The starting design is a nanobody that reaches into its target, a cupin domain-containing protein, mainly with its CDR3 loop.

Target sequence: MAKAKAKAGSRSKKSASRSAARRKPAARRRATAAAKQRRPHKFVKSHHREEDFKADGLRTYAHYRDLGVKDATHGMAVAHVIRFQGQCDPKLVSKDHLHEADFQMIYVLKGTITTEIKGEGVHTMHAGDCWLQPHSVVHKVLDYSEGCEVLEIVMPANFKTVELEK

Starting nanobody: EVQLVESGGGLVQAGGSLRLSCAASGRTSSIELMGWFRQAPGKERTFVARISVSSGSTYYADSVKGRFTISRDNAKNTVYLQMNSLKPEDTAIYYCAAEGPGTFSPGDIYWGQGTQVTVSS

In silico complex, binder last:
């Protein structure tokens, strides 16, 4: 029978080689470096759709397309595409602030954005450019082009932003 | 950590006025923006108005400009929405919202429970 013979054909290779190696790769990749409880991350995908951009907050100049990463990672990270609308209003965007996030990266997908980072100066970024926003470094946005889009990735997803006061 | 409590909703005839209030409590020092959204039956929630706590800068949805005025009393951590010349299409649940500083991420956004406004023709 082809079924029995096929298994017998690959049989000694399968049995001998696999019993020695099977347990190591999976166990090592997940368990030992983080033996504490972890909820598995979910596979998530996000196809571009215009209806997914939402003006969900009081900052109506920004529409957000959530990429599903916060739910899929149980809050380890958040990722979204931000689309900017209208002219930049400095009263809302050009305030000195800092984030208590461990990681924040911004990648420009479309248009331009200008940021000022304390100690690093003013930088204008175009499509294809990106920067990492250092933890607890004071910064502000000075300008953006109409319809500018950026991918933002932040860890953890529930970081706090602190506005500077005296 | 921030709690928002709305009040002032009710039934009013077209052309009339109402004043909504939203009192904030808890960690109010983390709030940069306060404002209002509304949700009509079967519709998505939409922006109405916002005010910056620090600068007093205001912004309004086009559908309410000239009829609604947002204001604040920082001593009471309270924002108000004065709604004049009300129309039946203003009928909705009005939600207070508060948001912290930031440009890219929305940050923490806090919502009230909502207050019903009904404008009869």
């Amino acid at each position: 029978m082809a079924k029995a013979k096929a298994k017998a054909g690959s049989r000694s290779k399968k049995s001998a080689s696999r019993s020695a190696a099977r347990r190591k790769p999976a166990a090592r990749r997940r368990a030992t470096a983080a033996a504490k409880q972890r909820r598995p991350h979910k596979f998530v995908k996000s196809h571009h759709r215009e209806e997914d951009f939402k003006a969900d907050g009081l900052r109506t100049y920004a529409h957000y397309r959530d990429l599903g990463v916060k739910d899929a990672t149980h809050g380890m990270a958040v990722a979204h595409v931000i689309r900017f609308q209208g002219q930049c209003d400095p009263k809302l965007v050009s305030k000195d602030h800092l984030h208590e996030a461990d990681f924040q990266m911004i990648y420009v997908l479309k248009g331009t954005i200008t940021t000022e980072i304390k100690g690093e100066g003013v930088h204008t970024m175009h499509a294809g450019d990106c920067w990492l926003q250092p933890h607890s470094v004071v910064h502000k946005v000075l300008d953006y082009s109409e319809g500018c889009e950026v991918l933002e990735i932040v860890m953890p997803a529930n970081f706090k932003t602190v506005e500077l006061e005296k | 950590e921030v709690q928002l409590v709305e009040s002032g909703g009710g039934l009013v005839q077209a052309g009339g006025s109402l004043r909504l209030s939203c009192a904030a409590s808890g960690r109010t020092s983390s709030i940069e923006l306060m404002g209002w959204f509304r949700q009509a039956p079967g519709k998505e929630r939409t922006f109405v108005a916002r005010i910056s706590v620090s600068s007093g800068s205001t912004y309004y949805a086009d559908s309410v400009k000239g009829r609604f005025t947002i204001s604040r009393d920082n001593a009471k951590n309270t924002v108000y929405l004065q709604m004049n010349s009300l129309k039946p299409e203003d009928t909705a649940i009005y939600y207070c919202a508060a948001e912290g500083p930031g440009t890219f991420s929305p940050g923490d956004i806090y919502w009230g429970q909502g207050t019903q406004v009904t404008v009869s023709s």

Residues are numbered sequentially along each chain, without an antibody numbering scheme. All structures and effects on binding here are computed estimates, and none has been tested by experiment.

The binder's Phe104 sits among hydrophobic side chains on the target's strands, including Ile82, Ile106, Trp131 and Val141. Next to it, Ser105 hydrogen-bonds to target Glu152. A target loop provides a second contact area: its Leu58 is surrounded by the binder's Leu33, Phe37, Phe47, Arg50 and Ala97, and its Arg59 forms a salt bridge with binder Glu99. This design is our first lead, and each mutant is built on the current lead and compared with it.

We begin with A97L+T103E, for which predicted binding is about unchanged. Leucine at 97 rests against target Leu58, as alanine did. In CDR3, Thr103 touched target Val93 and Val141 and hydrogen-bonded to the Val93 backbone. Glutamate keeps the Val141 contact but bonds to target His99 and His139 instead. One set of polar contacts may simply compensate for another, and the lead stays as it is.

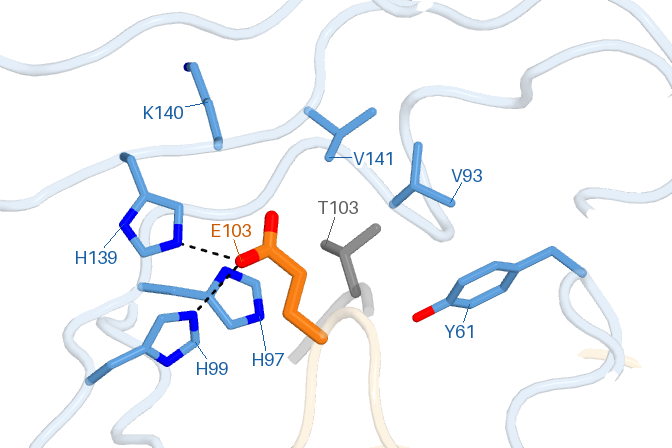
T103E, with the old side chain in gray, the new one in orange, and target residues including Val93, His99, His139 and Val141 in blue. Each close-up shows one of several predicted models, with close polar atoms joined by dashes; a bond that most other predictions lack is treated as absent in the text.

Introduced into the current lead, A97G+T103G produces a predicted loss in binding. The mutant has no reliable placement on the target. Glycine removes the side chains that met target Leu58 and Val93, and it loosens the backbone. Either effect could account for the loss.

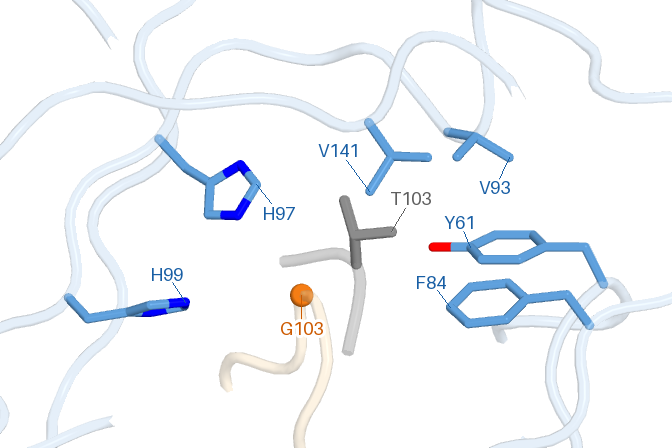
T103G, shown with target Tyr61, Phe84, Val93 and Val141.

If you make G35Y+G100D, predicted binding goes down sharply, and the binding mode becomes uncertain. Gly35, in CDR1, only grazes target Leu58, and there may be no room there for a ring. Gly100, in CDR3, bonded to target Arg59 through its backbone, and aspartate adds both a charge and a constraint on that backbone. We cannot tell which change costs more.

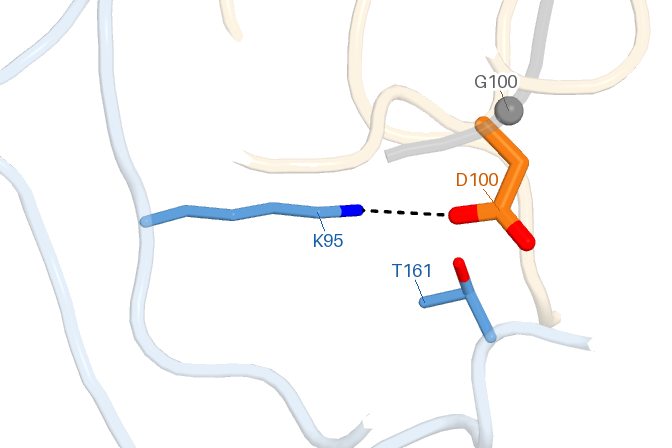
G100D, shown with target Lys95 and Thr161.

Mutant G35N+P106F has much lower predicted affinity than the current lead. Pro106 lay against target Tyr64, and its ring probably helps shape CDR3, which phenylalanine cannot do in the same way. Position 35 also gains a side chain again. No dependable complex emerges to show what either new residue touches.

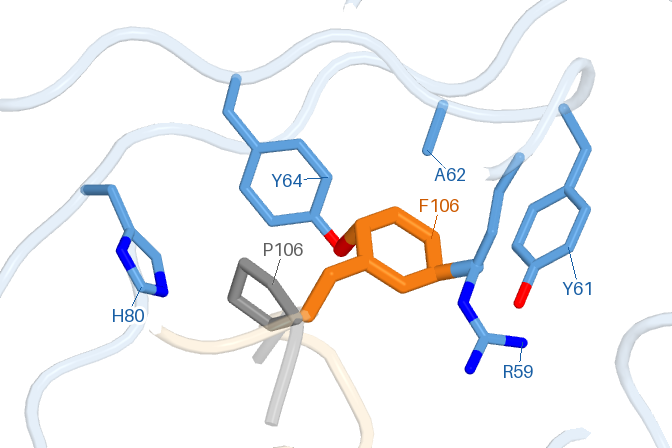
P106F, shown with target Arg59, Tyr61, Tyr64 and His80.

G100R+G107R is likely an improvement, according to the prediction. Gly107 had no stable contact, whereas Arg107 forms a salt bridge with target Asp56 and lies against Tyr64, despite the like charge of target Arg59 nearby. Arginine suits such a site because it offers both a charge and a flat group that can rest on a ring. Arg100 keeps the backbone bond to Arg59.

The binder also shifts. Its Gly102 gains a backbone bond to target Leu92 and its Thr103 meets target Tyr61, while its Arg50 loses a bond to the Leu58 backbone. Two like-charge pairings disappear, binder Arg27 with target Lys160 and binder Glu32 with target Glu163. The benefit may be spread over this whole rearrangement, and both arginines are carried forward.

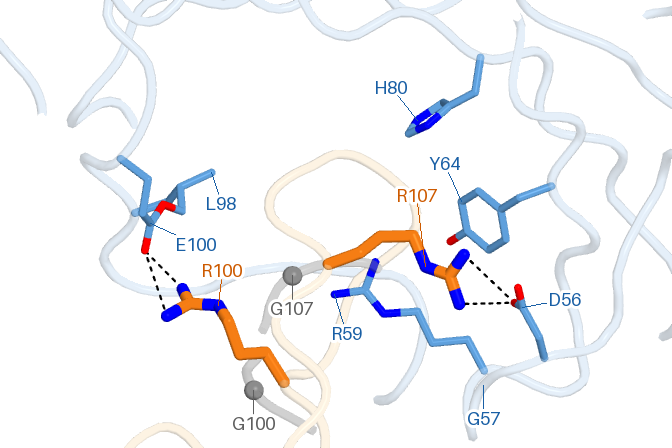
G100R+G107R, shown with target Asp56, Arg59, Tyr64 and His80.

For F104D+I109P, predicted binding deteriorates relative to the new lead. Aspartate at 104 keeps a backbone bond to target Arg59 and finds a hydrogen bond to target Gln104. However, it gives up the ring's hydrophobic contacts and puts a negative charge near target Glu152, which plausibly outweighs the new bond. Proline at 109 loses only isoleucine's faint contact with target Gly57, though it may also alter the loop.

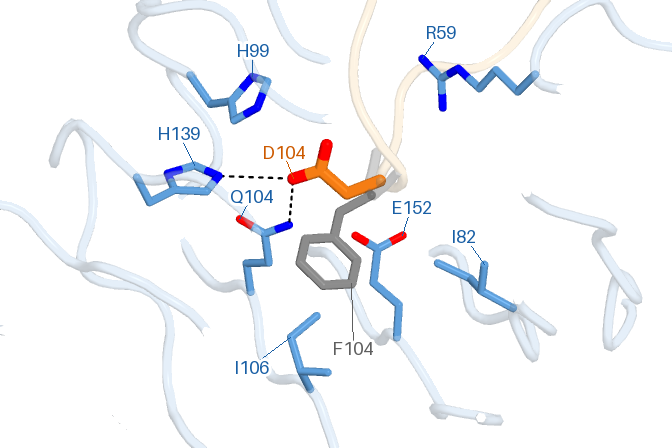
F104D, shown with target Ile82, Gln104, Ile106 and Glu152.

Introducing E99L+P101Q produces a large predicted loss, and the binder no longer settles into a clear position. Glu99 both paired with target Arg59 and hydrogen-bonded to the Leu58 backbone, and a leucine side chain can do neither. Pro101 bonded to Arg59 through its backbone, which glutamine could in principle still do. That makes the lost carboxylate the likelier cause, though it is not tested alone.

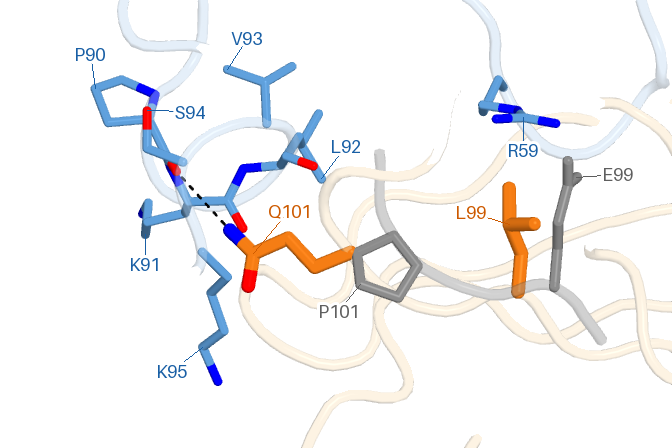
E99L+P101Q, shown with target Arg59, Leu92, Val93 and Lys95.

Make G35S+R107K, and predicted binding falls steeply, leaving the arrangement unresolved. Both changes look mild on paper. Lysine keeps the charge that paired with target Asp56 but lacks arginine's flat group to lay against Tyr64. Serine is small, yet even that may crowd the space beside target Leu58.

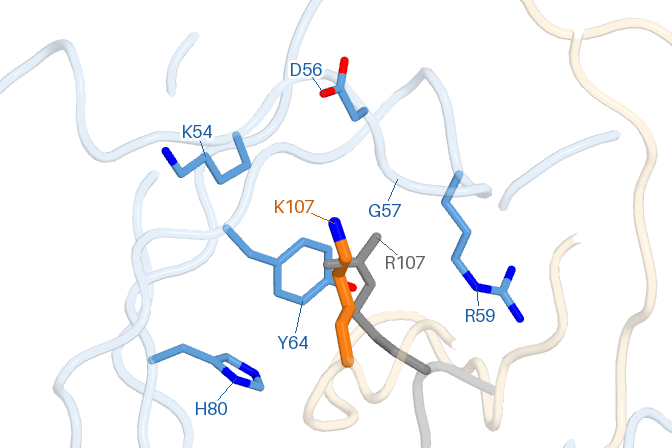
R107K, shown with target Asp56, Arg59, Tyr64 and His80.

The predicted affinity of L33V+F104Y is far lower than the lead's, and its placement is doubtful. Valine shortens a CDR1 side chain that reached target Leu58 and Arg59. Tyrosine keeps the ring at 104 but adds a hydroxyl, which may fit poorly among target Ile82, Ile106 and Trp131.

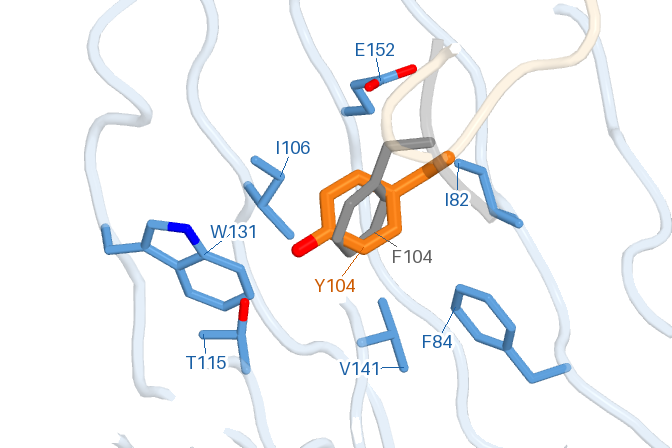
F104Y, shown with target Ile82, Ile106, Trp131 and Val141.

E32F+F104L is predicted to be a major setback, with no trustworthy complex to inspect. In the current lead, Glu32 of CDR1 only brushes target Leu92, so its contacts explain little. Leucine at 104 is hydrophobic, but it is smaller than phenylalanine and not flat. The pocket may select for shape as well as hydrophobicity.

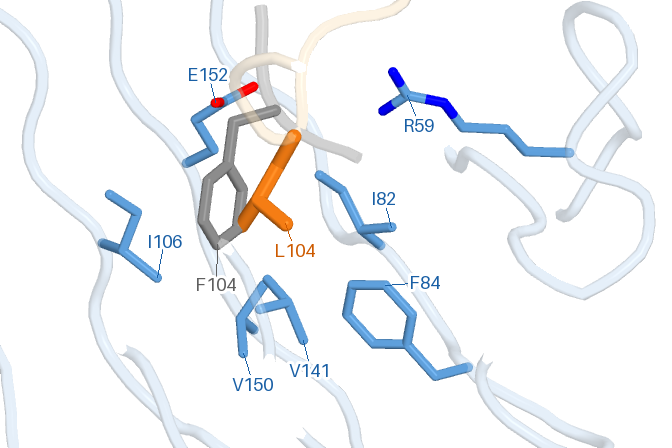
F104L, shown with target Ile82, Phe84, Ile106 and Val141.

With G35K+Y59H, predicted binding deteriorates badly and the binder's position is uncertain. In CDR2, histidine replaces the larger tyrosine ring that rested on target Thr60. Lysine at 35 brings a long, charged side chain to a spot beside the hydrophobic target Leu58, where it is probably hard to accommodate.

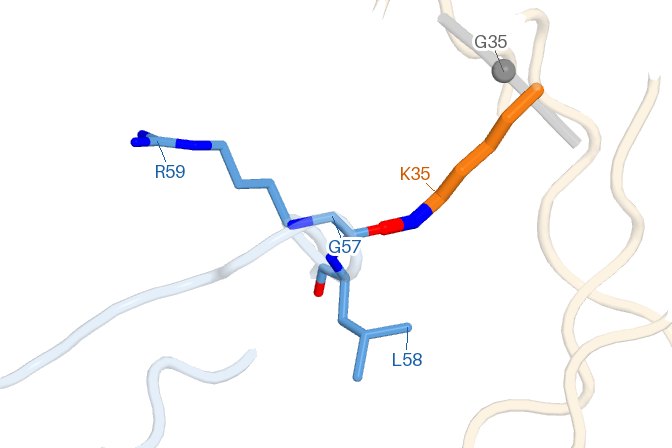
G35K, shown with target Gly57, Leu58 and Arg59.

In the current lead, G35T+S105G produces a heavy predicted loss and no well-defined complex. Ser105 made backbone bonds to target Lys95, Gln104 and Glu152, touched Val154, and bonded to Glu152 through its hydroxyl. Glycine removes that hydroxyl and frees the backbone. Notice that tyrosine, asparagine, serine, lysine and threonine at 35 have all appeared in much poorer mutants. This suggests a need for glycine, although each came with a second change.

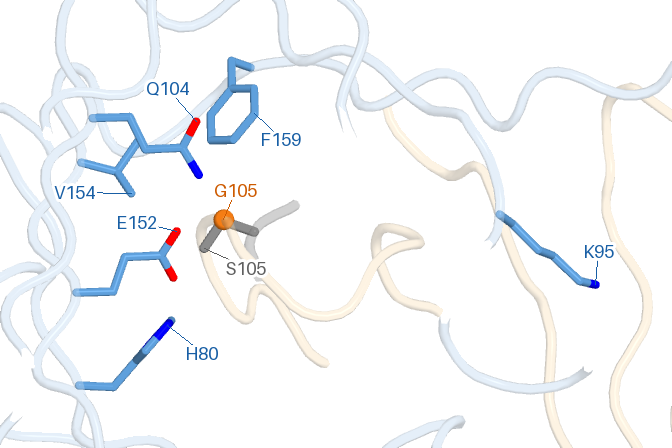
S105G, shown with target Lys95, Gln104, Glu152 and Val154.

If you make F104V+R107K, predicted binding drops a long way, again without a convincing placement. Valine is probably too short to span the pocket between target Ile82, Trp131 and Val141. Lysine once more replaces the arginine that engaged target Asp56 and Tyr64, so two contact sites are disturbed together.

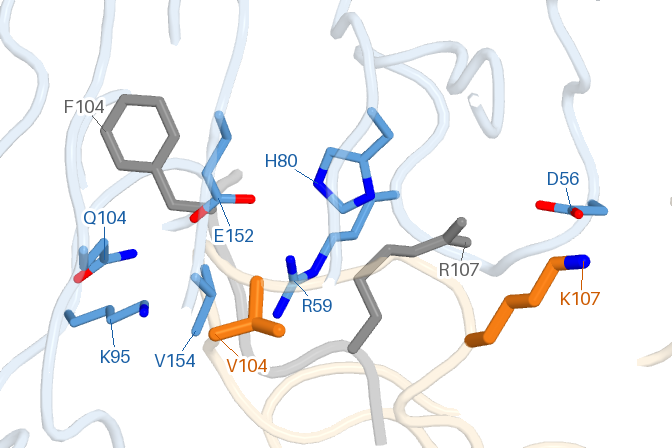
F104V+R107K laid onto the earlier design's pose, shown with target Asp56, Arg59, Gln104 and Glu152.

Mutant E32D+A98G has higher predicted affinity than the current lead. Its direct contacts hardly explain why: the shorter acid at 32 trades a light touch on target Leu92 for one on Lys95, and position 98 grazes Leu58 both before and after. Elsewhere, binder Arg100 gains a salt bridge to target Glu163 and a contact with Thr161, and binder Ser55 meets target Lys91. Ser105 loses its backbone bonds to target Lys95 and Gln104. Perhaps the smaller residues let the loops settle differently. This mutant becomes the lead.

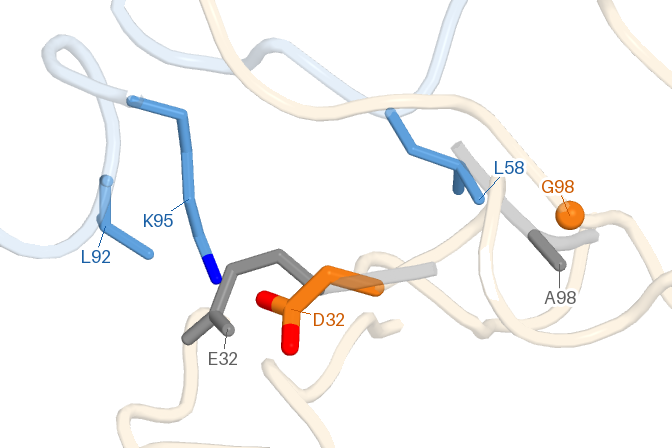
E32D+A98G, shown with target Leu58, Leu92 and Lys95.

R27K+G102R is predicted to be a large setback. Position 27 has no lasting target contact with either residue. Gly102, by contrast, made backbone bonds to target Arg59, Tyr61 and Leu92. Arg102 replaces these with a hydrogen bond and a contact to target Tyr64, and brings its positive charge close to Arg59. The binder shifts, and although Asp32 gains a salt bridge to target Arg59, Arg100 loses its bridge to Glu163. This part of CDR3 seems to depend on a close backbone approach that a large cation disrupts.

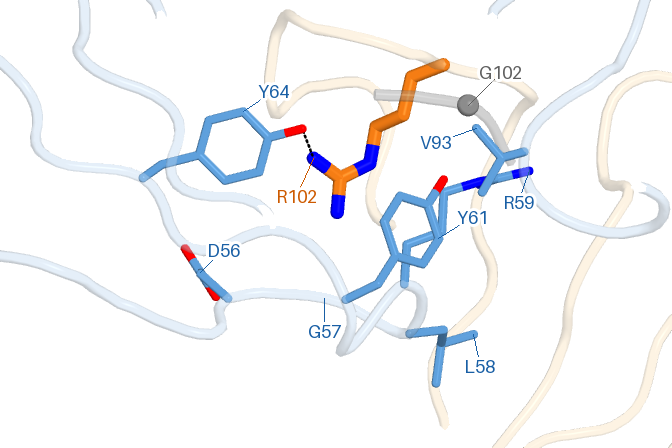
G102R, shown with target Arg59, Tyr61, Tyr64 and Val93.

For T103G+F104I, predicted binding deteriorates greatly, and no reliable binding mode is found. Glycine gives up the contacts of Thr103 with target Tyr61, Phe84 and Val93, while isoleucine puts a branched chain where the ring was. Every replacement of Phe104 has now accompanied a loss, consistent with a pocket that fits an unsubstituted aromatic ring, though none was tested alone.

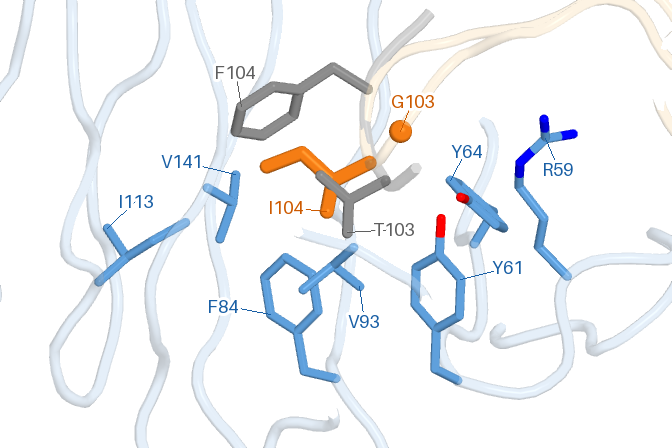
T103G+F104I, shown with target Tyr61, Phe84, Val93 and Val141.

Introduced into the current lead, P101S+T103V produces a predicted gain in binding. Ser101 keeps the backbone bond to target Arg59 and loses proline's contact with Lys95. Val103 keeps threonine's backbone bonds to Arg59 and Tyr64 and touches the same Tyr61, Phe84 and Val93. With no new contact to point to, we can only infer that a methyl suits these neighbors better than a hydroxyl, or that serine relaxes the loop. Both changes are kept.

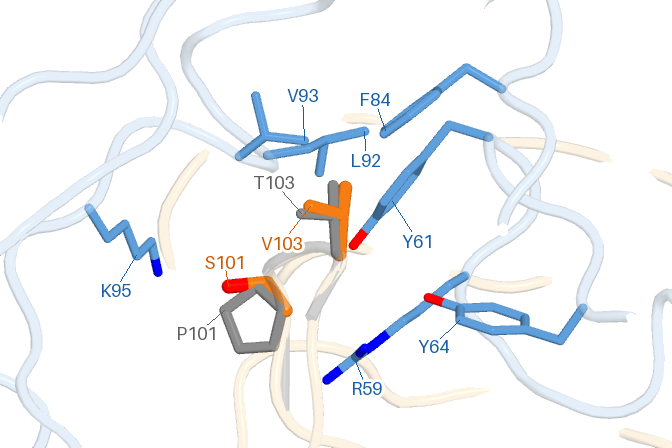
P101S+T103V, shown with target Arg59, Tyr61, Phe84, Val93 and Lys95.

The best design overall carries E32D+A98G+G100R+P101S+T103V+G107R. It is predicted to bind far better than the starting design, with a confidently modeled interface in which binder Asp32 now forms a salt bridge with target Lys95.

Final nanobody: EVQLVESGGGLVQAGGSLRLSCAASGRTSSIDLMGWFRQAPGKERTFVARISVSSGSTYYADSVKGRFTISRDNAKNTVYLQMNSLKPEDTAIYYCAGERSGVFSPRDIYWGQGTQVTVSS

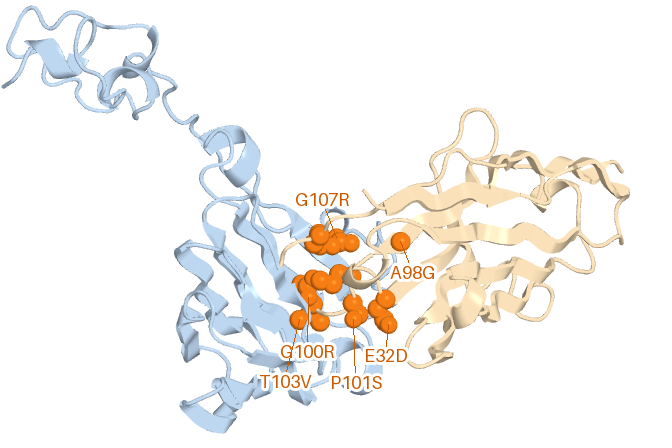
The final complex, with the target in pale blue, the binder in pale orange, and side chains that differ from the start as orange spheres.

What does this target want from a binder? The predictions favor phenylalanine at 104 for the hydrophobic pocket on its strands, valine at 103 against its Tyr61, Phe84 and Val93, and serine at 105 to bond with its Glu152. They favor a CDR3 backbone that hydrogen-bonds repeatedly to target Arg59, with glycine at 102 and proline at 106. Around this core they favor complementary charges: binder Glu99 with target Arg59, Arg107 with Asp56, Arg100 with Glu163, and Asp32 with Lys95. Target Leu58 and Thr60 are best left covered by the binder's Leu33, Phe37, Phe47 and Tyr59.

The predictions argue against any side chain at 35, a charged, hydroxylated or aliphatic replacement at 104, glycine at 103 or 105, a large cation at 102, and lysine in place of Arg107. Because every mutant carried two changes, these preferences are inferences, firmest at 35 and 104, where many different replacements point the same way.